Nanobody design against a zinc-ribbon domain-containing protein from Ellagibacter isourolithinifaciens

Target sequence: MLAGFNDLATTHPDIAAMWHPRMNKRLKPTSVQAISRKSVWWRGECGHVYQMAVRDRVRAKPGYCPYCSGRKRPERPIRLG

Starting nanobody, numbered sequentially along the chain: QVQLVESGGSLVQPGGSLRLSCAASGRTSSILVRGWFRQAPGKEREFVAAISVKYGITNYADSAKGRFTLSRDNTKNTVYLQMNSLKPDDTAVYYCAAPTLEYDRGRDRGDTYWGQGTQVTVSS

This is the structural model for those sequences.
């Protein structure tokens, strides 16, 4: 894996933009490939925060969110930050 | 099921310019990034530059910055590496490469498609 060539931030910058800025600790979009099975934290344009494997996020529709689709109900207020 | 073909390598004098081309064929819709690597005799293959095919975003190795420019023609599925101010240290076989979303036999690796390479020689 080579950052700047085959990492998620380079191959899928639109997906990388949904990477949660604070909840992924040392994992960055430059440290994984789009096929990675690692489950990481995302923040959709809707504002919801959720966990999802990188490869599954890449395969999902850009606007997909488990909370907006009704598959999950928030257990507490959805806040960023 | 993607083929990459490089062309444009030749012998040039120091300070000269050369434009390399990489044409892609096959199932090119799966190719999101195209890059250039190079390998000089006795050295490891090293990254030179990459371009996001859809977004046009470029990444350059330090050795290439300011001298090399990547561009693309998506209607021809071709990327170009314009190399200026060439130095003897730029002598190498230049390879076009494209990462894929398909698994290699592991769970954590995608394959990379490689071209056959084109020789660039910078000699006085």
């Amino acid at each position: 894996m080579l950052a700047g060539f085959n990492d998620l931030a380079t191959t899928h910058p639109d997906i990388a933009a949904m990477w949660h800025p604070r909840m992924n600790k040392r994992l960055k979009p430059t440290s994984v490939q789009a096929i990675s099975r690692k489950s990481v934290w995302w923040r959709g344009e809707c504002g919801h925060v959720y966990q999802m494997a990188v490869r599954d996020r890449v395969r999902a529709k850009p606007g997909y969110c488990p909370y907006c689709s009704g598959r999950k109900r928030p257990e507490r207020p959805i806040r960023l930050g | 099921q993607v083929q990459l073909v490089e062309s444009g390598g030749s012998l040039v004098q120091p300070g000269g310019s050369l434009r390399l081309s990489c044409a892609a064929s096959g199932r090119t819709s799966s190719i999101l990034v195209r890059g250039w690597f190079r390998q000089a005799p006795g050295k490891e293959r090293e990254f030179v530059a990459a371009i996001s095919v859809k977004y046009g975003i470029t990444n350059y190795a330090d050795s290439a910055k300011g001298r090399f420019t990547l561009s693309r023609d998506n209607t021809k599925n071709t990327v170009y590496l314009q190399m200026n101010s060439l130095k003897p240290d730029d002598t190498a076989v230049y390879y076009c490469a494209a990462p894929t979303l398909e698994y290699d036999r592991g769970r954590d690796r995608g394959d990379t498609y490689w071209g056959q390479g084109t020789q660039v020689t910078v000699s006085s």

All structures and binding outcomes here come from computational prediction, not from laboratory measurement.

1. Problem: How does the starting nanobody, the first baseline, respond to G35N in CDR1 and Y55F in CDR2? Solution: Predicted affinity falls sharply, and the baseline stays. Gly35 originally grazes target Phe5 and Tyr55 rests against target Pro13, but the candidate has no reliable bound structure. Asparagine may crowd a space that suits glycine, although the two mutations cannot be separated here.

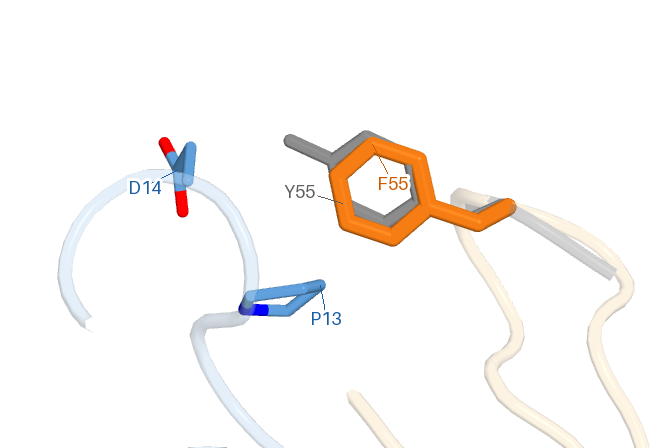
Y55F overlaid on the baseline pose near target Pro13 and Asp14, with the old side chain gray, the new one orange and target residues blue. Each close-up shows one of several predicted models, with close polar atoms joined by dashes; some don't hold up in repeat predictions, and the text doesn't count them.

2. Problem: What follows from S52N in CDR2 and D108E in CDR3? Solution: The modelled interface improves, and this candidate becomes the baseline. Ser52 only brushes target Thr10, whereas the longer Asn52 hydrogen-bonds to the backbone of target Thr10 and Thr11. Nearby, binder Tyr55 gains packing and a hydrogen bond with target Asp14. Glu108, like the aspartate before it, just skims target Ile35 and Arg37. The contacts point toward Asn52, but neither mutation is tested alone.

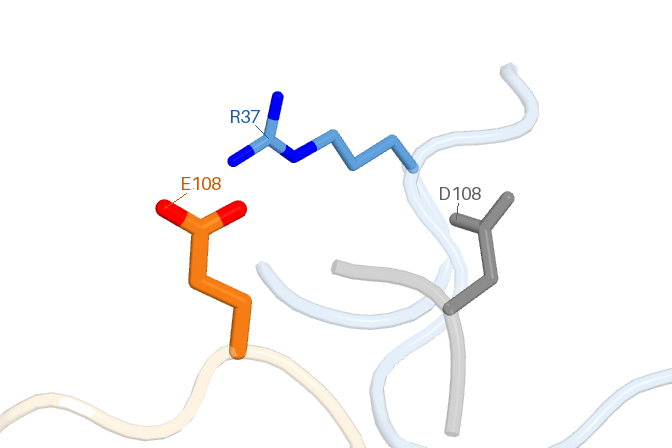
D108E near target Arg37, with the previous binder overlaid on the new pose.

3. Problem: What does A97Y do at the base of CDR3? Solution: Computed binding drops steeply, so Ala97 stays. Its methyl group sits against target Phe5, and with tyrosine there the complex cannot be placed with confidence. The large ring probably takes up room that Phe5 needs.

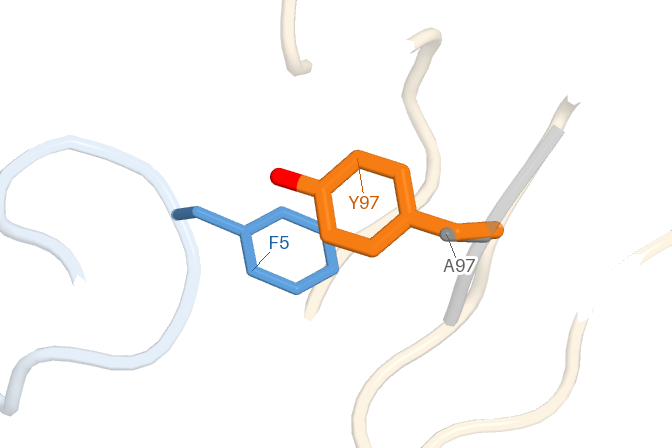
A97Y overlaid on the baseline pose beside target Phe5.

4. Problem: What is the effect of N59D in CDR2? Solution: This mutation is predicted to weaken binding greatly and is dropped. Asn59 lies against target Gly4 and hydrogen-bonds to its backbone and to target Thr10, while the aspartate candidate yields no dependable pose. Aspartate has nearly the same shape, but it replaces a hydrogen-bond donor with a negative charge, which probably cannot sustain those bonds.

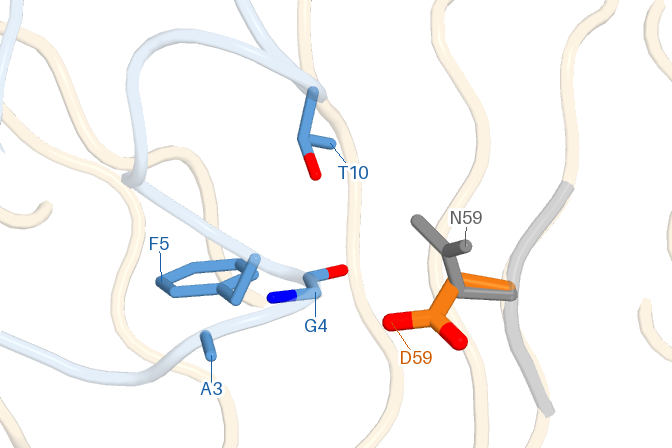
N59D overlaid on the baseline pose, with target Ala3, Gly4, Phe5 and Thr10.

5. Problem: How does N52F in CDR2 fare? Solution: It underperforms in silico by a wide margin, and Asn52 is kept. No trustworthy bound structure emerges. A phenyl ring cannot reproduce the asparagine's hydrogen bonds to the backbone of target Thr10 and Thr11, and it may also be too bulky for the site.

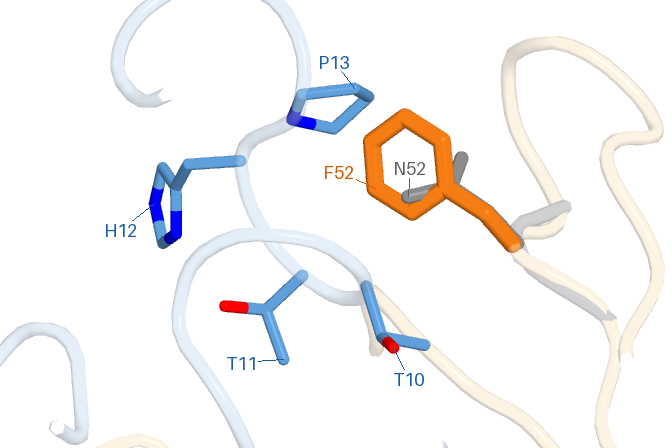
N52F overlaid on the baseline pose, with target Thr10, Thr11, His12 and Pro13.

6. Problem: What happens with Y55F in CDR2 and P99L in CDR3? Solution: Predicted affinity is about level, and the baseline stands. Phe55 still covers target Pro13 and Asp14 but lacks the hydroxyl that bonds to Asp14. Leu99 takes over proline's packing on target Phe5 and Asn6, and other contacts come and go. The hydroxyl appears dispensable in this setting, which casts suspicion on G35N in the first candidate.

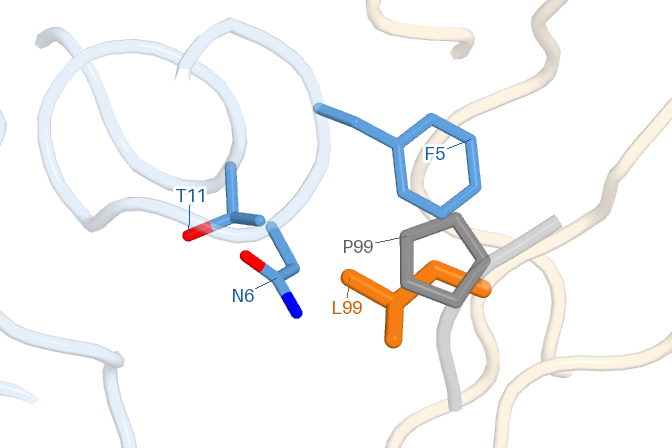
P99L with target Phe5, Asn6 and Thr11.

7. Problem: What does G110Q in CDR3 change? Solution: Computed binding goes up, making this the new baseline. Gly110 hardly reaches target Ile35, while glutamine lies against target Gln33 and Ile35 and hydrogen-bonds to the backbone of target Asn6. The added side chain seems to fill unused space. Binder Tyr103 and Gly106 also engage target Arg59, and binder Leu32 reaches target Thr11, although binder Ala50 and Asn59 give up some packing.

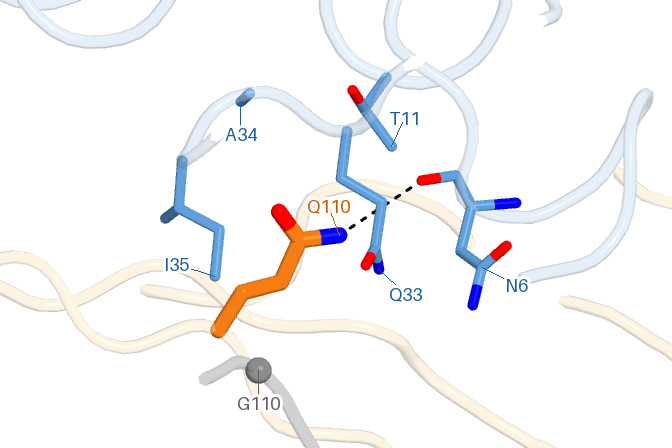
G110Q with target Asn6, Thr11, Gln33, Ala34 and Ile35.

8. Problem: How do N59Q in CDR2 and T112H in CDR3 perform together? Solution: The modelled interface deteriorates badly, and neither is kept. Gln59 touches target Gly4 but loses asparagine's hydrogen bond to its backbone, perhaps because the extra carbon misplaces the amide. His112 meets target Phe5 as threonine does, and binder Gly106 loses its bond to target Arg59. Either mutation could be responsible.

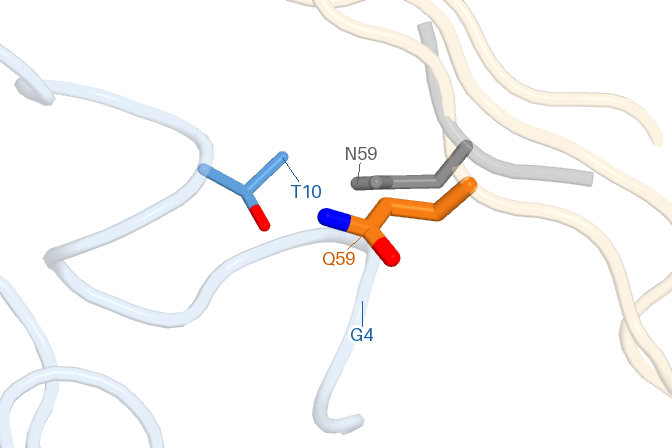
N59Q with target Gly4 and Thr10.

9. Problem: What comes of Y55L in CDR2 with T112N in CDR3? Solution: Predicted affinity falls a long way, leaving the baseline in place. Leu55 keeps target Pro13 but loses both the packing and the hydrogen bond with target Asp14, suggesting that leucine covers less of this patch than a ring. Asn112 still contacts target Phe5, while binder Glu108 comes away from target Arg55. The loss cannot be assigned to one mutation.

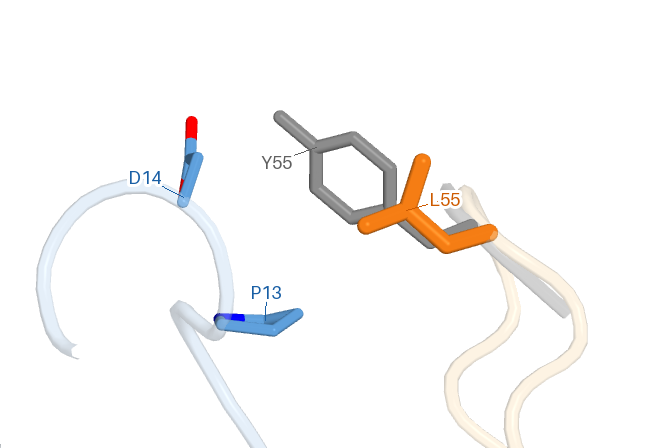
Y55L with target Pro13 and Asp14.

10. Problem: What do the neighboring CDR3 mutations D111Y and T112V do? Solution: The pair is predicted to weaken binding severely and is discarded. In the baseline, Asp111 has no lasting target contact and Thr112 leans on target Phe5. The candidate has no credible pose to inspect. Valine is close to threonine in shape, so the lost hydroxyl or the new tyrosine might disturb the loop, but the contacts cannot settle this.

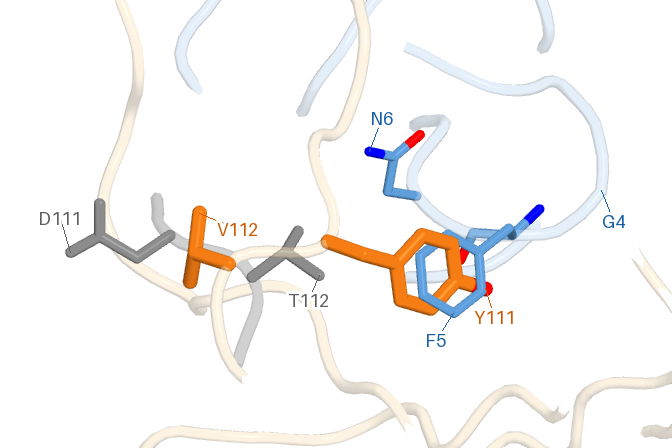
T112V and D111Y overlaid on the baseline pose, with target Gly4, Phe5 and Asn6.

11. Problem: What difference does A98S make in CDR3? Solution: Computed binding is essentially unchanged, and Ala98 remains. Alanine and serine both make only glancing contact with target Phe5, so the added hydroxyl seems to offer the interface little.

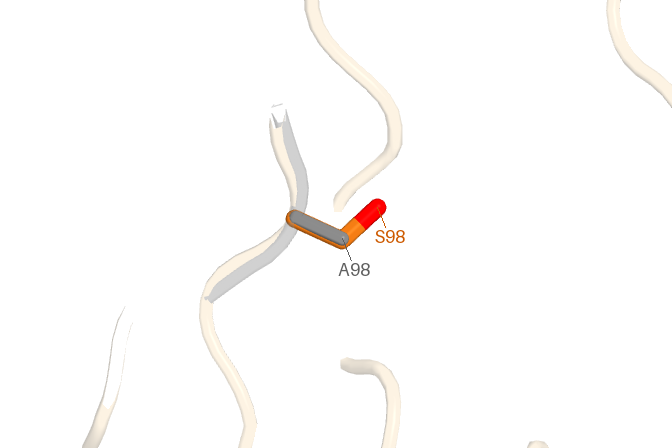
A98S, with no target residue near enough to be drawn.

12. Problem: How does CDR3 respond to P99Q and G106K? Solution: The candidate roughly matches the baseline in silico and does not replace it. Gln99 preserves the packing on target Phe5 and Asn6 and adds a hydrogen bond to Asn6, while binder Gln110 loses its own bond to that residue's backbone. Lys106 has no stable target contact, so the bond from glycine's backbone to target Arg59 disappears. These and other shifts may cancel out.

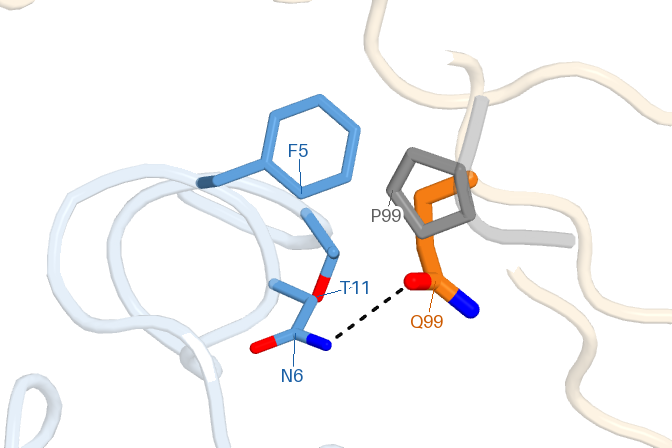
P99Q with target Phe5, Asn6 and Thr11.

13. Problem: What results from Y55R in CDR2 and A97F in CDR3? Solution: Computed binding goes down sharply, and both are rejected. Binder Arg55 keeps the packing on target Pro13 and Asp14 and turns the Asp14 hydrogen bond into a salt bridge. Phe97 touches target Phe5, as alanine does, but binder Val33 loses Phe5, and framework Phe37 and Phe47 lose target Leu2. Together with A97Y, this suggests that a ring at 97 disrupts the hydrophobic cluster, though arginine's share is unknown.

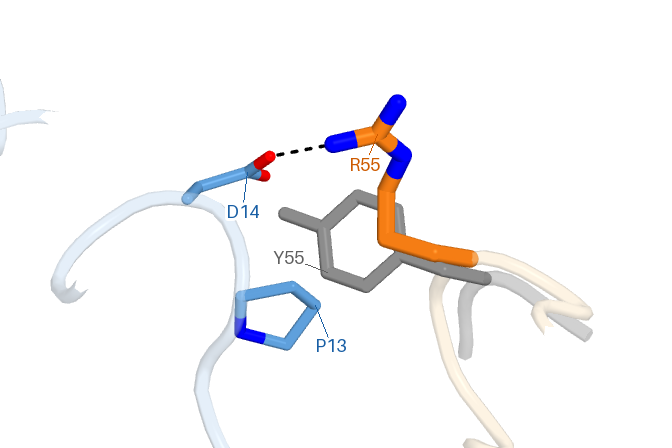
Y55R with target Pro13 and Asp14.

14. Problem: What is the outcome of V33L in CDR1 and Y103I in CDR3? Solution: The modelled interface deteriorates markedly, so the baseline holds. Leu33 retains target Thr10 and Thr11 but loses valine's contact with target Phe5. Ile103 makes no consistent contact, whereas tyrosine lies against target Arg59, a common pairing of a ring with arginine. Binder Asn59 also loses its bond to target Gly4. New hydrogen bonds from binder Gln110 and Thr112 apparently cannot compensate, and either mutation may be at fault.

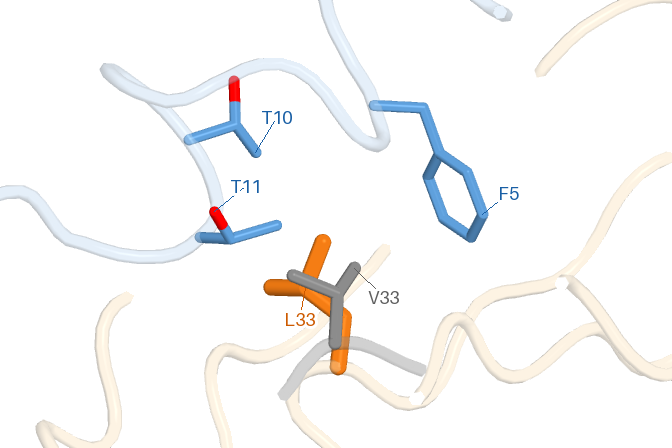
V33L with target Phe5, Thr10 and Thr11.

15. Problem: What happens when CDR3 carries L101V and R109S? Solution: Predicted affinity falls, and the pair is set aside. Leu101 lightly touches target His12, Ala34, Ile35 and Val58, and the shorter valine no longer reaches Val58. Position 109 skims target Ile35 with either side chain. Binder Gly106 loses its bond to target Arg59, but candidate 12 loses that too with no net cost, so the contacts do not clearly explain the decline.

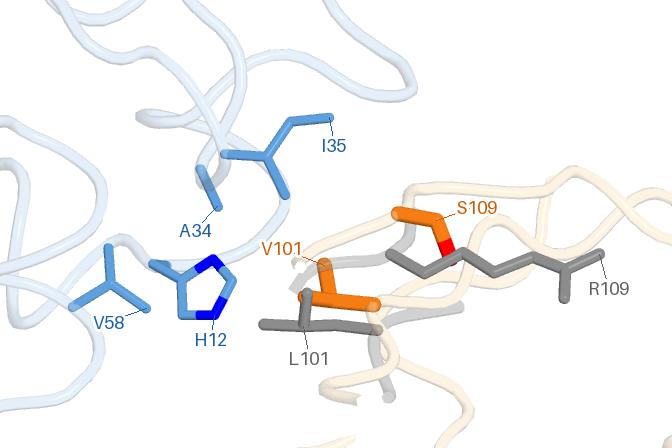
L101V and R109S with target His12, Ala34, Ile35 and Val58.

16. Problem: How does Y55L in CDR2 fare alongside T112R in CDR3? Solution: This candidate underperforms heavily in silico and is not carried forward. Leu55 again holds target Pro13 and lets go of Asp14. Arg112 keeps contact with target Phe5, but binder Glu108 loses target Ile35 and Arg55, and binder Gly106 loses target Arg59, hinting at a shifted CDR3. As in candidate 9, the effects of positions 55 and 112 are entangled.

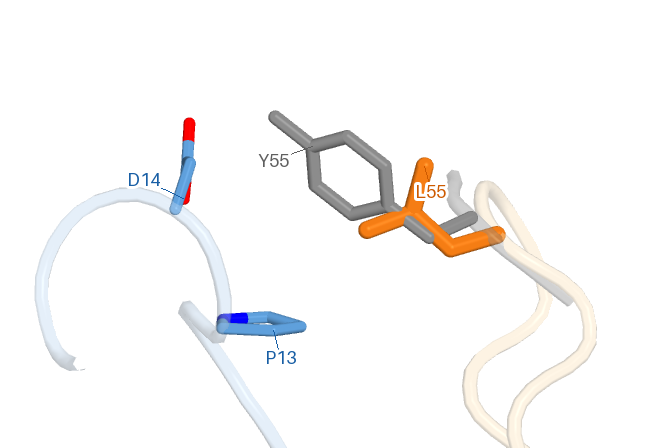
Y55L with target Pro13 and Asp14.

17. Problem: What does L32F do in CDR1? Solution: Computed binding goes down, and Leu32 stays. Leucine nestles against target Thr11 and His12, while phenylalanine finds no lasting contact. Binder Asn52 loses its bond to target Thr11, and binder Tyr103 and Gly106 lose target Arg59, although binder Glu108 gains a salt bridge there. The rigid ring probably fits this spot less well than a branched chain.

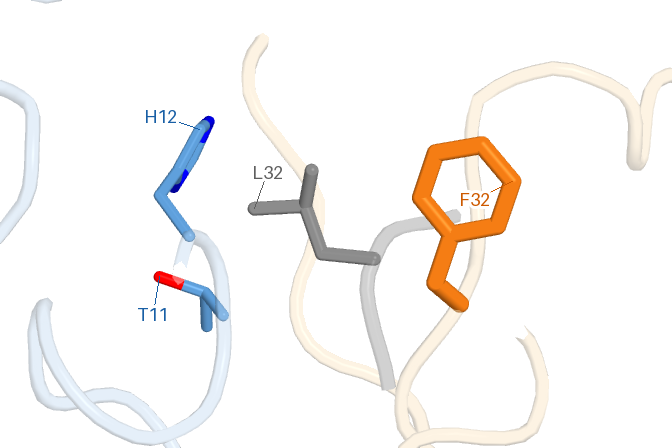
L32F with target Thr11 and His12.

18. Problem: What is the effect of Q110M in CDR3? Solution: Predicted affinity holds about steady, and the baseline keeps glutamine. Methionine packs against target Gln33 and Ile35 in the same way but makes no hydrogen bond to the backbone of target Asn6. This suggests that filling the space matters more than that bond.

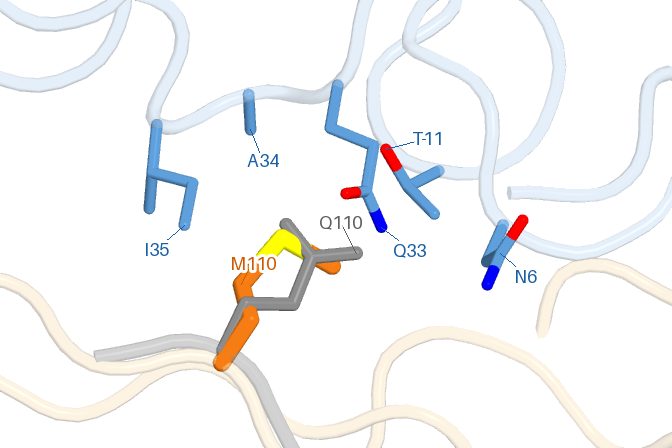
Q110M with target Asn6, Thr11, Gln33, Ala34 and Ile35.

19. Problem: What follows from R34M in CDR1 and P99V in CDR3? Solution: The pair is predicted to strengthen binding, and this candidate becomes the baseline. Neither arginine nor methionine at 34 has a persistent target contact, and Val99 sits against target Phe5 and Asn6 just as proline does. The contacts therefore do not explain the gain. Changes in the nanobody's internal packing or loop shape are possible, and neither mutation can be credited alone.

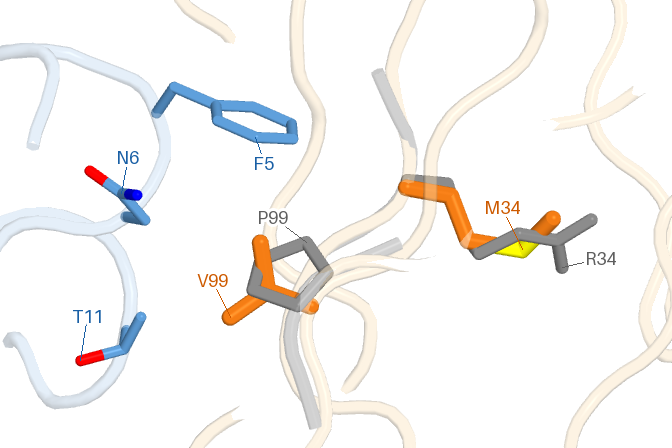
P99V and R34M with target Phe5, Asn6 and Thr11.

Candidate 19 is the best design overall. It carries R34M, S52N, P99V, D108E and G110Q, has a confidently modelled interface and far outperforms the starting nanobody in silico.

Final sequence: QVQLVESGGSLVQPGGSLRLSCAASGRTSSILVMGWFRQAPGKEREFVAAINVKYGITNYADSAKGRFTLSRDNTKNTVYLQMNSLKPDDTAVYYCAAVTLEYDRGRERQDTYWGQGTQVTVSS

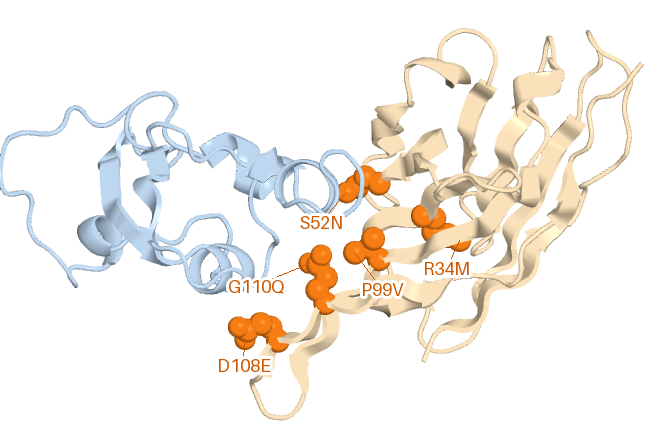
The final complex, with the target pale blue, the binder pale orange and the side chains that differ from the start as orange spheres.

The predictions favor a close-fitting, largely hydrophobic cradle for target Phe5, formed by binder Val33, Phe37, Phe47, Ala97, Val99 and Thr112, with the two framework phenylalanines also covering target Leu2. Position 97 appears to need a small side chain, while 99 accommodates several kinds. Threonine is the safest choice at 112, although its replacements all come with a second mutation.

Along target Gly4 and Thr10 to Asp14, the predictions favor asparagines at binder positions 52 and 59 for backbone hydrogen bonds, leucine at 32 against Thr11 and His12, and an aromatic ring at 55 over Pro13 and Asp14. In CDR3 they favor a long, uncharged side chain such as glutamine or methionine at 110, against target Gln33 and Ile35. Binder Tyr103 and the Gly106 backbone meet target Arg59, and binder Glu108 forms a salt bridge with target Arg55 in the final model, though none of these contacts is tested alone.

The clearest things to avoid, on these predictions, are aromatic rings at binder positions 32, 52 and 97 and a negative charge at 59. Glutamine at 59, leucine at 33 or 55, isoleucine at 103 and asparagine at 35 are also suspect, but only on the evidence of paired mutations.